Designing a minibinder against an Asp23/Gls24 family protein

Our target was an envelope stress response protein of the Asp23/Gls24 family. The site lay along the edge of one of its strands and took in a neighbouring helix and the surrounding loops.

Here is the target: MPSNFSNEYGHIIINEEVIAQISGVTAMECYGVVGMAARNVKDGIVHLLKGESLTKGIAVRLNENKANIDFHVIVEYGTKISAVADNLMSTVKYKVKDALGIEVESIRIFIEGVRVDKE

And here is the 85-residue starting binder: GLYEDGILRIPYPDGRVYELPNEPGITEDDILEPFVAYQIVAQKPTIEYVDEPRQLIITDILNNERYRIIFYLDEGRYDVEELPN

Nothing was measured in a lab: every structure was computed, and every effect was judged from the predicted interface.

At the outset, binder I47 and Y49, in the third strand, made backbone hydrogen bonds with target I111 and I109, while L32 and V36, in the binder's first helix, leaned on target I81. Each round mutated the best design so far, which I'll call the reference. Mutations always name binder residues.

Round 1. We begin with E33→R + K44→N + D60→L, in the helix, a loop and the fourth strand. None of the old residues touched the target steadily. As a result of these mutations, predicted affinity increased, and this became the reference. The new side chains made no lasting contacts either, but the binder shifted. Its D29 and V36 let go, while its E28 hydrogen-bonded to the backbone of target I81 and S82. Those residues begin a helix, where exposed amides probably welcomed a carboxylate.

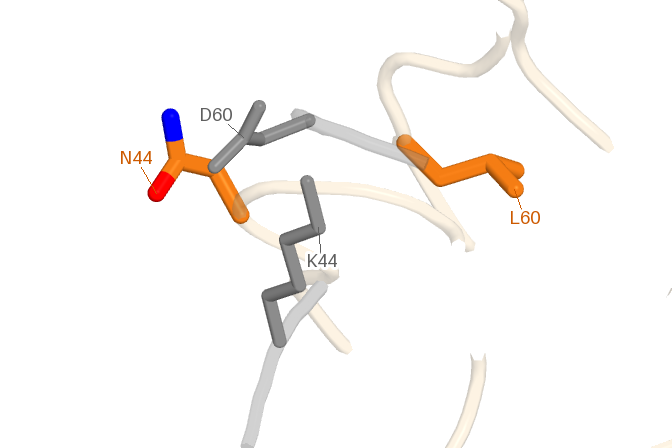
K44→N and D60→L, with old side chains gray and new ones orange; target residues, blue in the close-ups, are too distant to appear here. The close-ups each come from a single predicted structure, whose polar contacts are dashed; the text counts only contacts that most of the models share.

Round 2. Next came L32→A + D51→S + N64→G. L32 had rested against target I81 and the loop residue D51 against target M89, while N64, also in a loop, had no steady partner. What this did to predicted binding was weaken it sharply, so the reference stayed. The variant could not be placed reliably, leaving it unclear which mutation or combination was responsible.

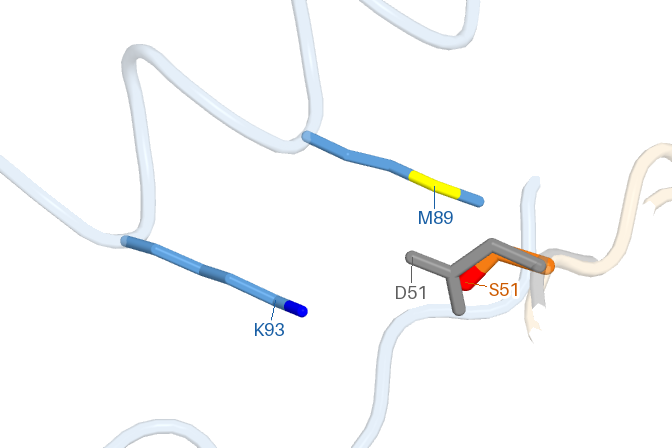
D51→S, with target M89 and K93.

Round 3. In D29→L + L56→P + L73→Y, helical D29 had no regular contact, L56 in the fourth strand grazed target I81, and loop residue L73 lay against target S82. After these mutations, the binder was predicted to hold on far more loosely than the reference, and they were dropped. No dependable pose emerged. Proline lacks a backbone amide hydrogen and may have disrupted the strand, though it was not tested alone.

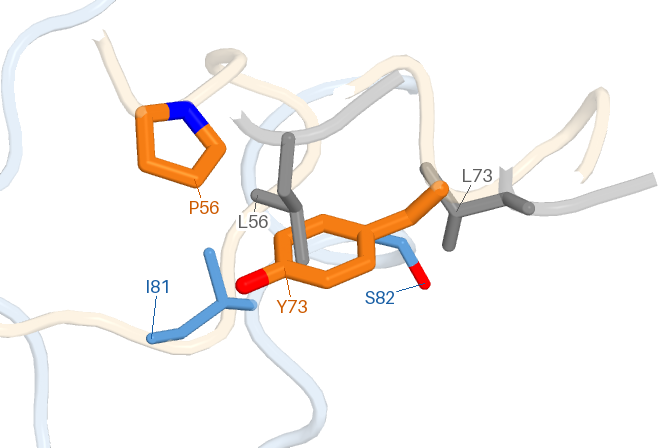
L73→Y and L56→P laid onto the reference pose, with target I81 and S82.

Round 4. Now take D51→S by itself, at the loop position touching target M89. Should the binder carry it, the prediction went, its affinity would hold about steady, so the reference was unchanged. The serine only brushed M89. Apparently the charge was dispensable here, and this mutation alone did not account for round 2.

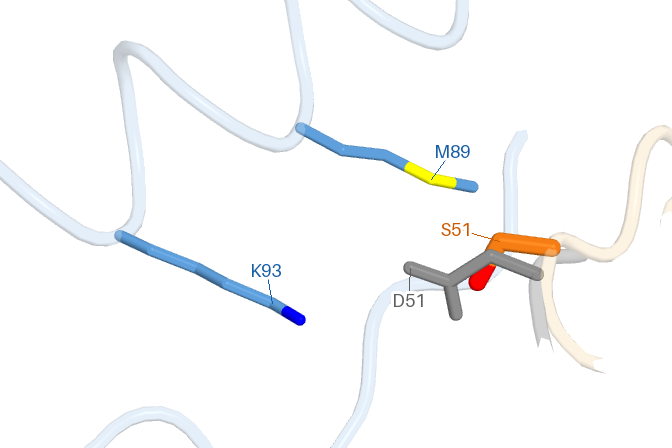
D51→S beside target M89 and K93.

Round 5. L32→P + Y38→D + V50→F changed the helix and third strand. L32 touched target I81, Y38 had no steady partner, and V50 skimmed target M89, I107 and R108. As a result of the three, computed affinity decreased steeply, and none was kept. There was no trustworthy pose to inspect, but a proline inside the helix was one plausible cause.

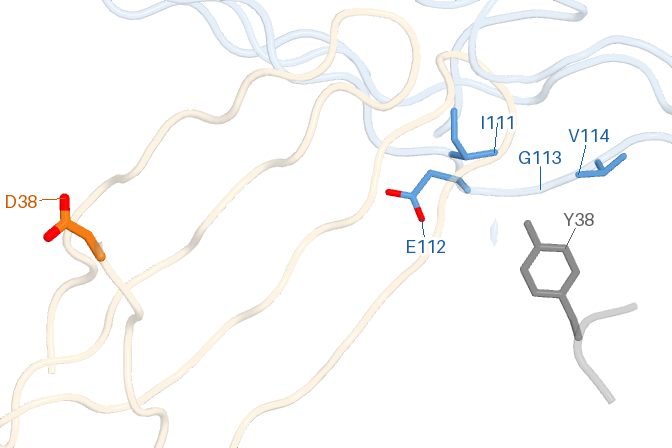
Y38→D overlaid on the reference pose, with target I111, E112, G113 and V114.

Round 6. Then came E28→D + D29→P + D51→K. E28 had hydrogen-bonded to target I81 and S82, D29 had no lasting contact, and D51 met target M89. What the set did to modelled binding was weaken it greatly, and the reference stood. The binder's placement became uncertain. Proline may have disturbed the geometry around position 28, or lysine may have been repelled by target K93.

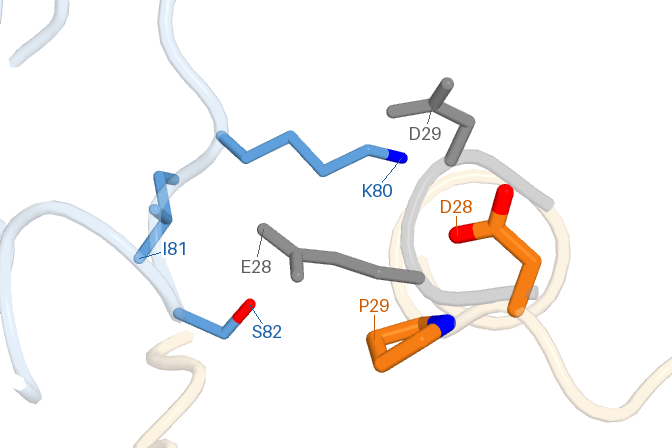
E28→D and D29→P laid onto the reference pose, with target K80, I81 and S82.

Round 7. P11→V + Y38→L + N64→G altered the first strand, the helix and a loop, all at positions without steady target contact. After these mutations, the binder was predicted to hold on more tightly than the reference, which it replaced. The new residues also stayed out of contact, but the pose moved. Binder L32 reached target Y77 and V114, binder E28 met target K80, and binder R54 lost its salt bridge to target D86. The benefit was presumably indirect, through the seating of the helix.

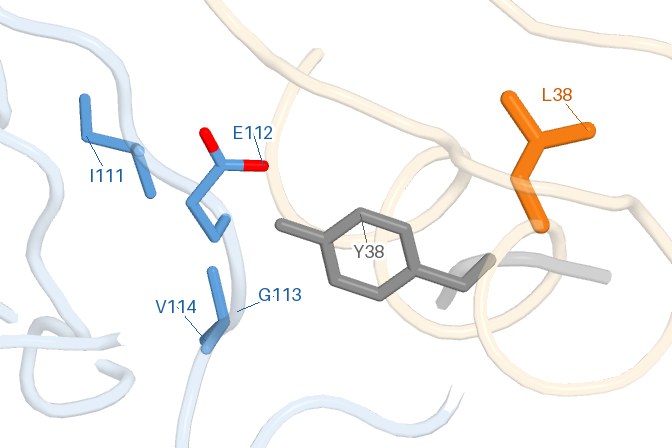
Y38→L, with target I111, E112, G113 and V114.

Round 8. P53→K changed a single loop residue with no regular partner on the target. Should the binder carry this lysine, its affinity was expected to rise, and the mutation was carried forward. The lysine found no partner either, although binder Y49 now touched target D86 and binder R54 lost a hydrogen bond to target S82. Perhaps removing the proline let the adjoining strand settle.

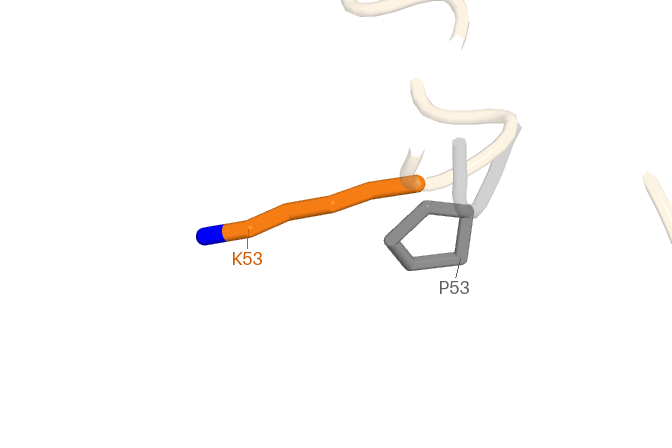
P53→K, with no target residue near enough to draw.

Round 9. Consider V36→D + N44→S + I47→L. V36 sat among target Y77, V114 and V116, loop residue N44 touched target R39, and I47 paired with target I111. As a result of these mutations, predicted affinity decreased sharply, and they were discarded. L47 preserved the pairing, but D36 and S44 lost contact, and binder F35 came away from target G113 and V114. The likeliest explanation was the cost of putting a charge against a hydrophobic patch, though the others may have contributed.

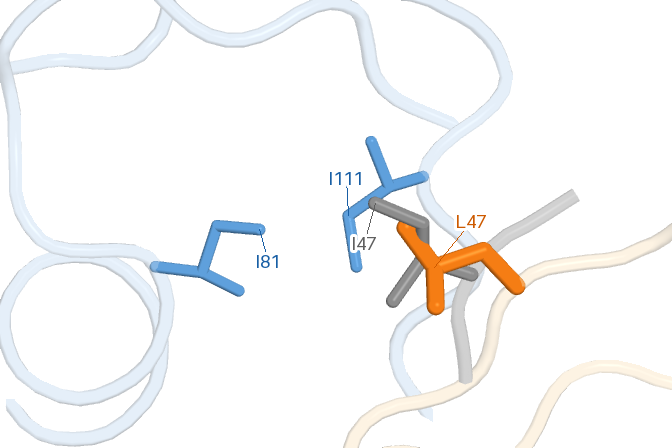
I47→L, with target I81 and I111.

Round 10. In E28→D + L32→A + E82→K, E28 had bonded to target I81 and S82, L32 touched target Y77 and I81, and binder E82, in the sixth strand, had no steady contact. What the trio did to predicted binding was strengthen it, giving us a new reference. D28 kept the hydrogen bonds, A32 still touched target Y77, and binder F35 gained target E112. Shorter side chains may have let the helix sit closer. Notice that both helix mutations had appeared in earlier losing combinations, so context seemed to matter.

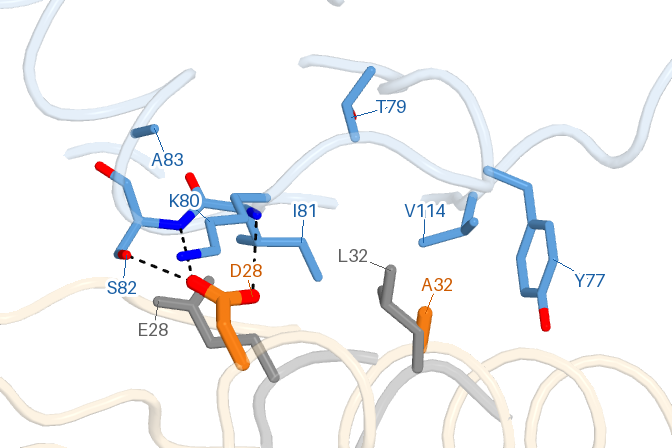
E28→D and L32→A, with target residues including Y77, K80, I81 and S82.

Round 11. A32→V + Q39→V + T46→N came next. A32 touched target Y77, and binder Q39, in the helix, hydrogen-bonded to the backbone of target V114. T46, in the third strand, lay on target F110 and bonded to target R39 and E112. After these mutations, the modelled binder held on much more loosely than the reference, which stayed. No reliable pose remained. Valine cannot replace glutamine's side-chain hydrogen bond, and two new beta-branched residues may have strained the helix.

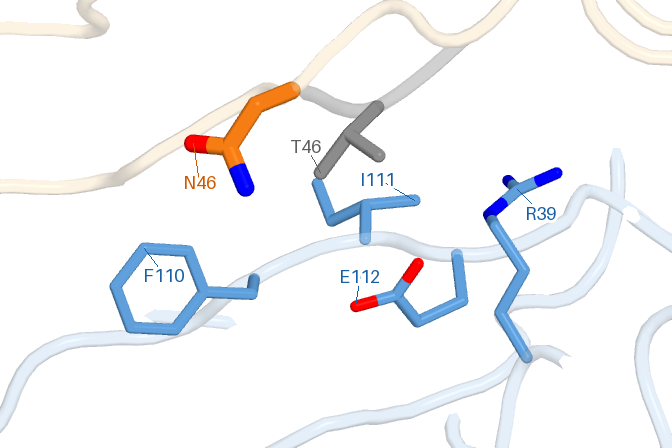
T46→N, with target R39, F110, I111 and E112.

Round 12. D28→N + Q39→H + I47→T changed three residues that bonded to target backbone: D28 at I81 and S82, Q39 at V114, and I47 at I111. Should the binder carry all three, its affinity was predicted to fall a long way, so they were left behind. With no credible pose, I can only suggest that neutral asparagine suited the start of the target helix less well, or that threonine offered target I111 too little hydrophobic surface.

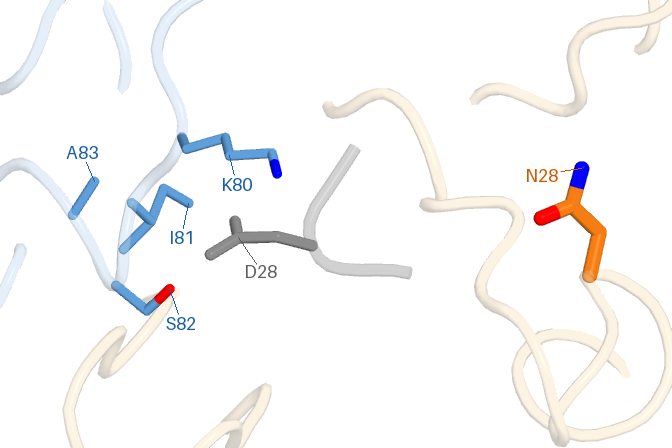
D28→N overlaid on the reference pose, with target K80, I81, S82 and A83.

Round 13. In D28→E + P34→A + D51→S, D28 had held the start of the target helix, helical P34 had no steady contact, and D51 touched target M89 while lying near the like charge of target D86. As a result of these mutations, computed affinity increased, and all were kept. E28 retained the hydrogen bonds, S51 touched M89, and binder D29 gained a bond to target Y77. Removing a helical proline may have helped, as may relieving the repulsion, though D51→S alone had made little difference earlier.

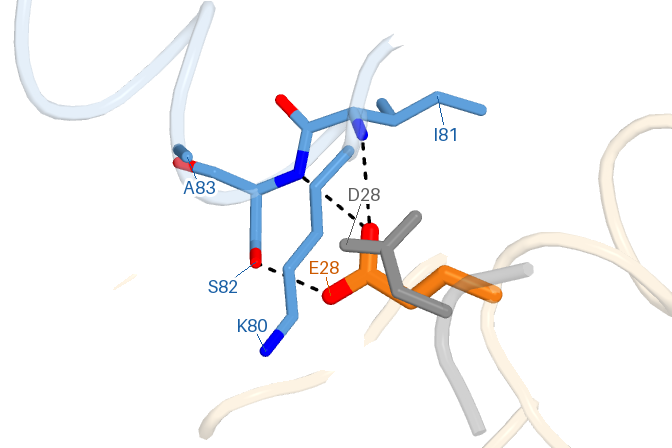
D28→E, with target K80, I81, S82 and A83.

Round 14. D29→W + Q39→W + T46→Y put aromatics at three hydrogen-bonding positions. D29 had bonded to target Y77, Q39 to target V114, and T46 to target R39 and E112. What this did to predicted binding was weaken it, and the reference stood. W29 touched target G78 and T79, W39 target G113, and Y46 target F110 and E112, but those hydrogen bonds were gone. Bulk was apparently a poor substitute for them.

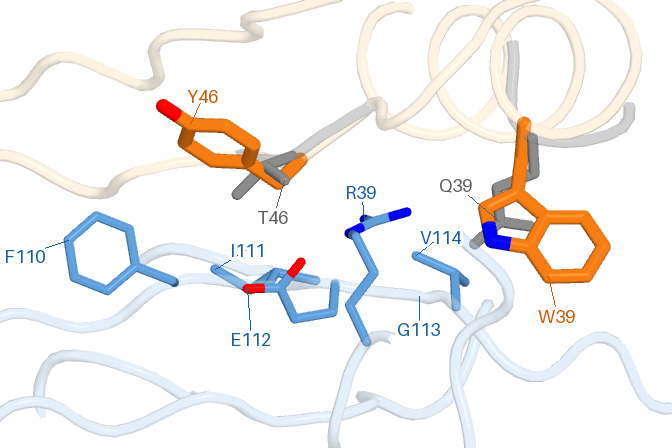
T46→Y and Q39→W, with target R39 and F110 through V114.

Round 15. E28→D + R33→N + F35→A lay wholly in the helix. E28 bonded to target I81 and S82, R33 now bonded to target Y77, and F35 covered target E112, G113 and V114. After these mutations, the binder was predicted to hold on far more loosely than the reference, and they were set aside. Its position was unresolved. Since aspartate had served at 28 before, losing the phenyl ring or the arginine seemed the likelier cause.

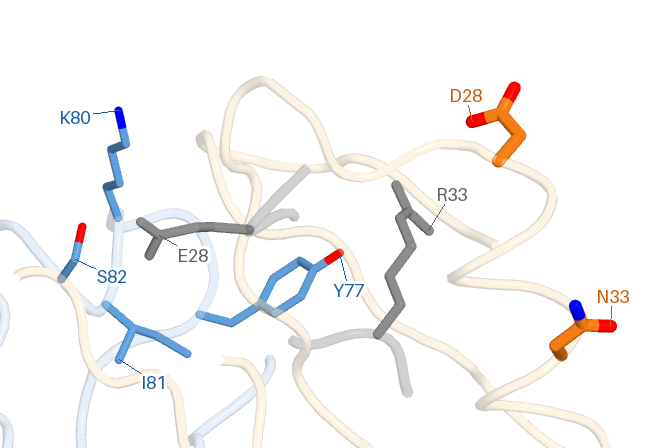
E28→D and R33→N laid onto the reference pose, with target Y77, K80, I81 and S82.

Round 16. In A32→Y + F35→L + I47→F, A32 had touched target Y77, F35 spanned target E112 to V114, and I47 paired with target I111. Should the binder carry these, its affinity was expected to fall steeply, so the reference remained. Y32 made new contacts, including hydrogen bonds to target E76 and T79, and F47 kept the pairing. But L35 reached only target V114, and binder E28 lost target S82. The tyrosine may have wedged the helix away, while leucine covered less surface.

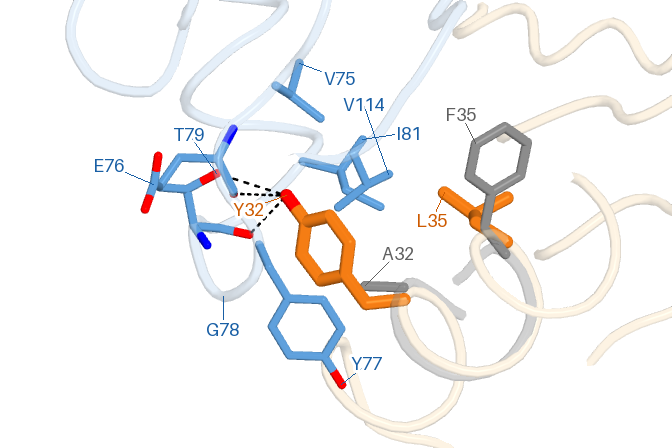
A32→Y and F35→L, with target V75 through T79, I81 and V114.

The best design was therefore the one from round 13, predicted to bind far better than the start. It carried P11→V + L32→A + E33→R + P34→A + Y38→L + K44→N + D51→S + P53→K + D60→L + N64→G + E82→K.

Here is its sequence: GLYEDGILRIVYPDGRVYELPNEPGITEDDIARAFVALQIVAQNPTIEYVSEKRQLIITLILNGERYRIIFYLDEGRYDVEKLPN

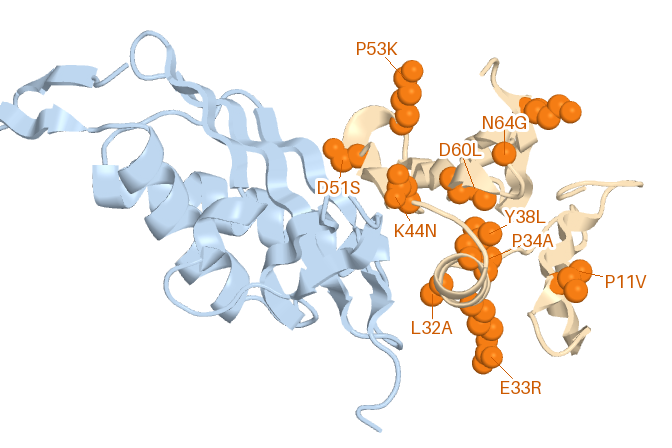
The whole final complex, with the target pale blue, the binder pale orange and side chains that differ from the start as orange spheres.

So what does this target want? The predictions favored a binder strand paired with target I109 and I111, with isoleucine at binder position 47, tyrosine at 49 against the target helix, and a small hydrogen-bonding threonine at 46. Along the binder helix, they favored an acid at 28 for the backbone of target I81 and S82, a small residue at 32, and polar partners for target Y77 at 29 and 33. Further along, they favored phenylalanine at 35, hydrophobic valine at 36 and glutamine at 39, all gathered around target V114.

Gains also accompanied the replacement of prolines outside the interface. The predictions disfavored combinations that added prolines to the helix or a strand, put charge at 36, shrank 35, or traded hydrogen bonds for aromatic bulk. Most mutations came in groups, so these preferences remain inferences about any single position.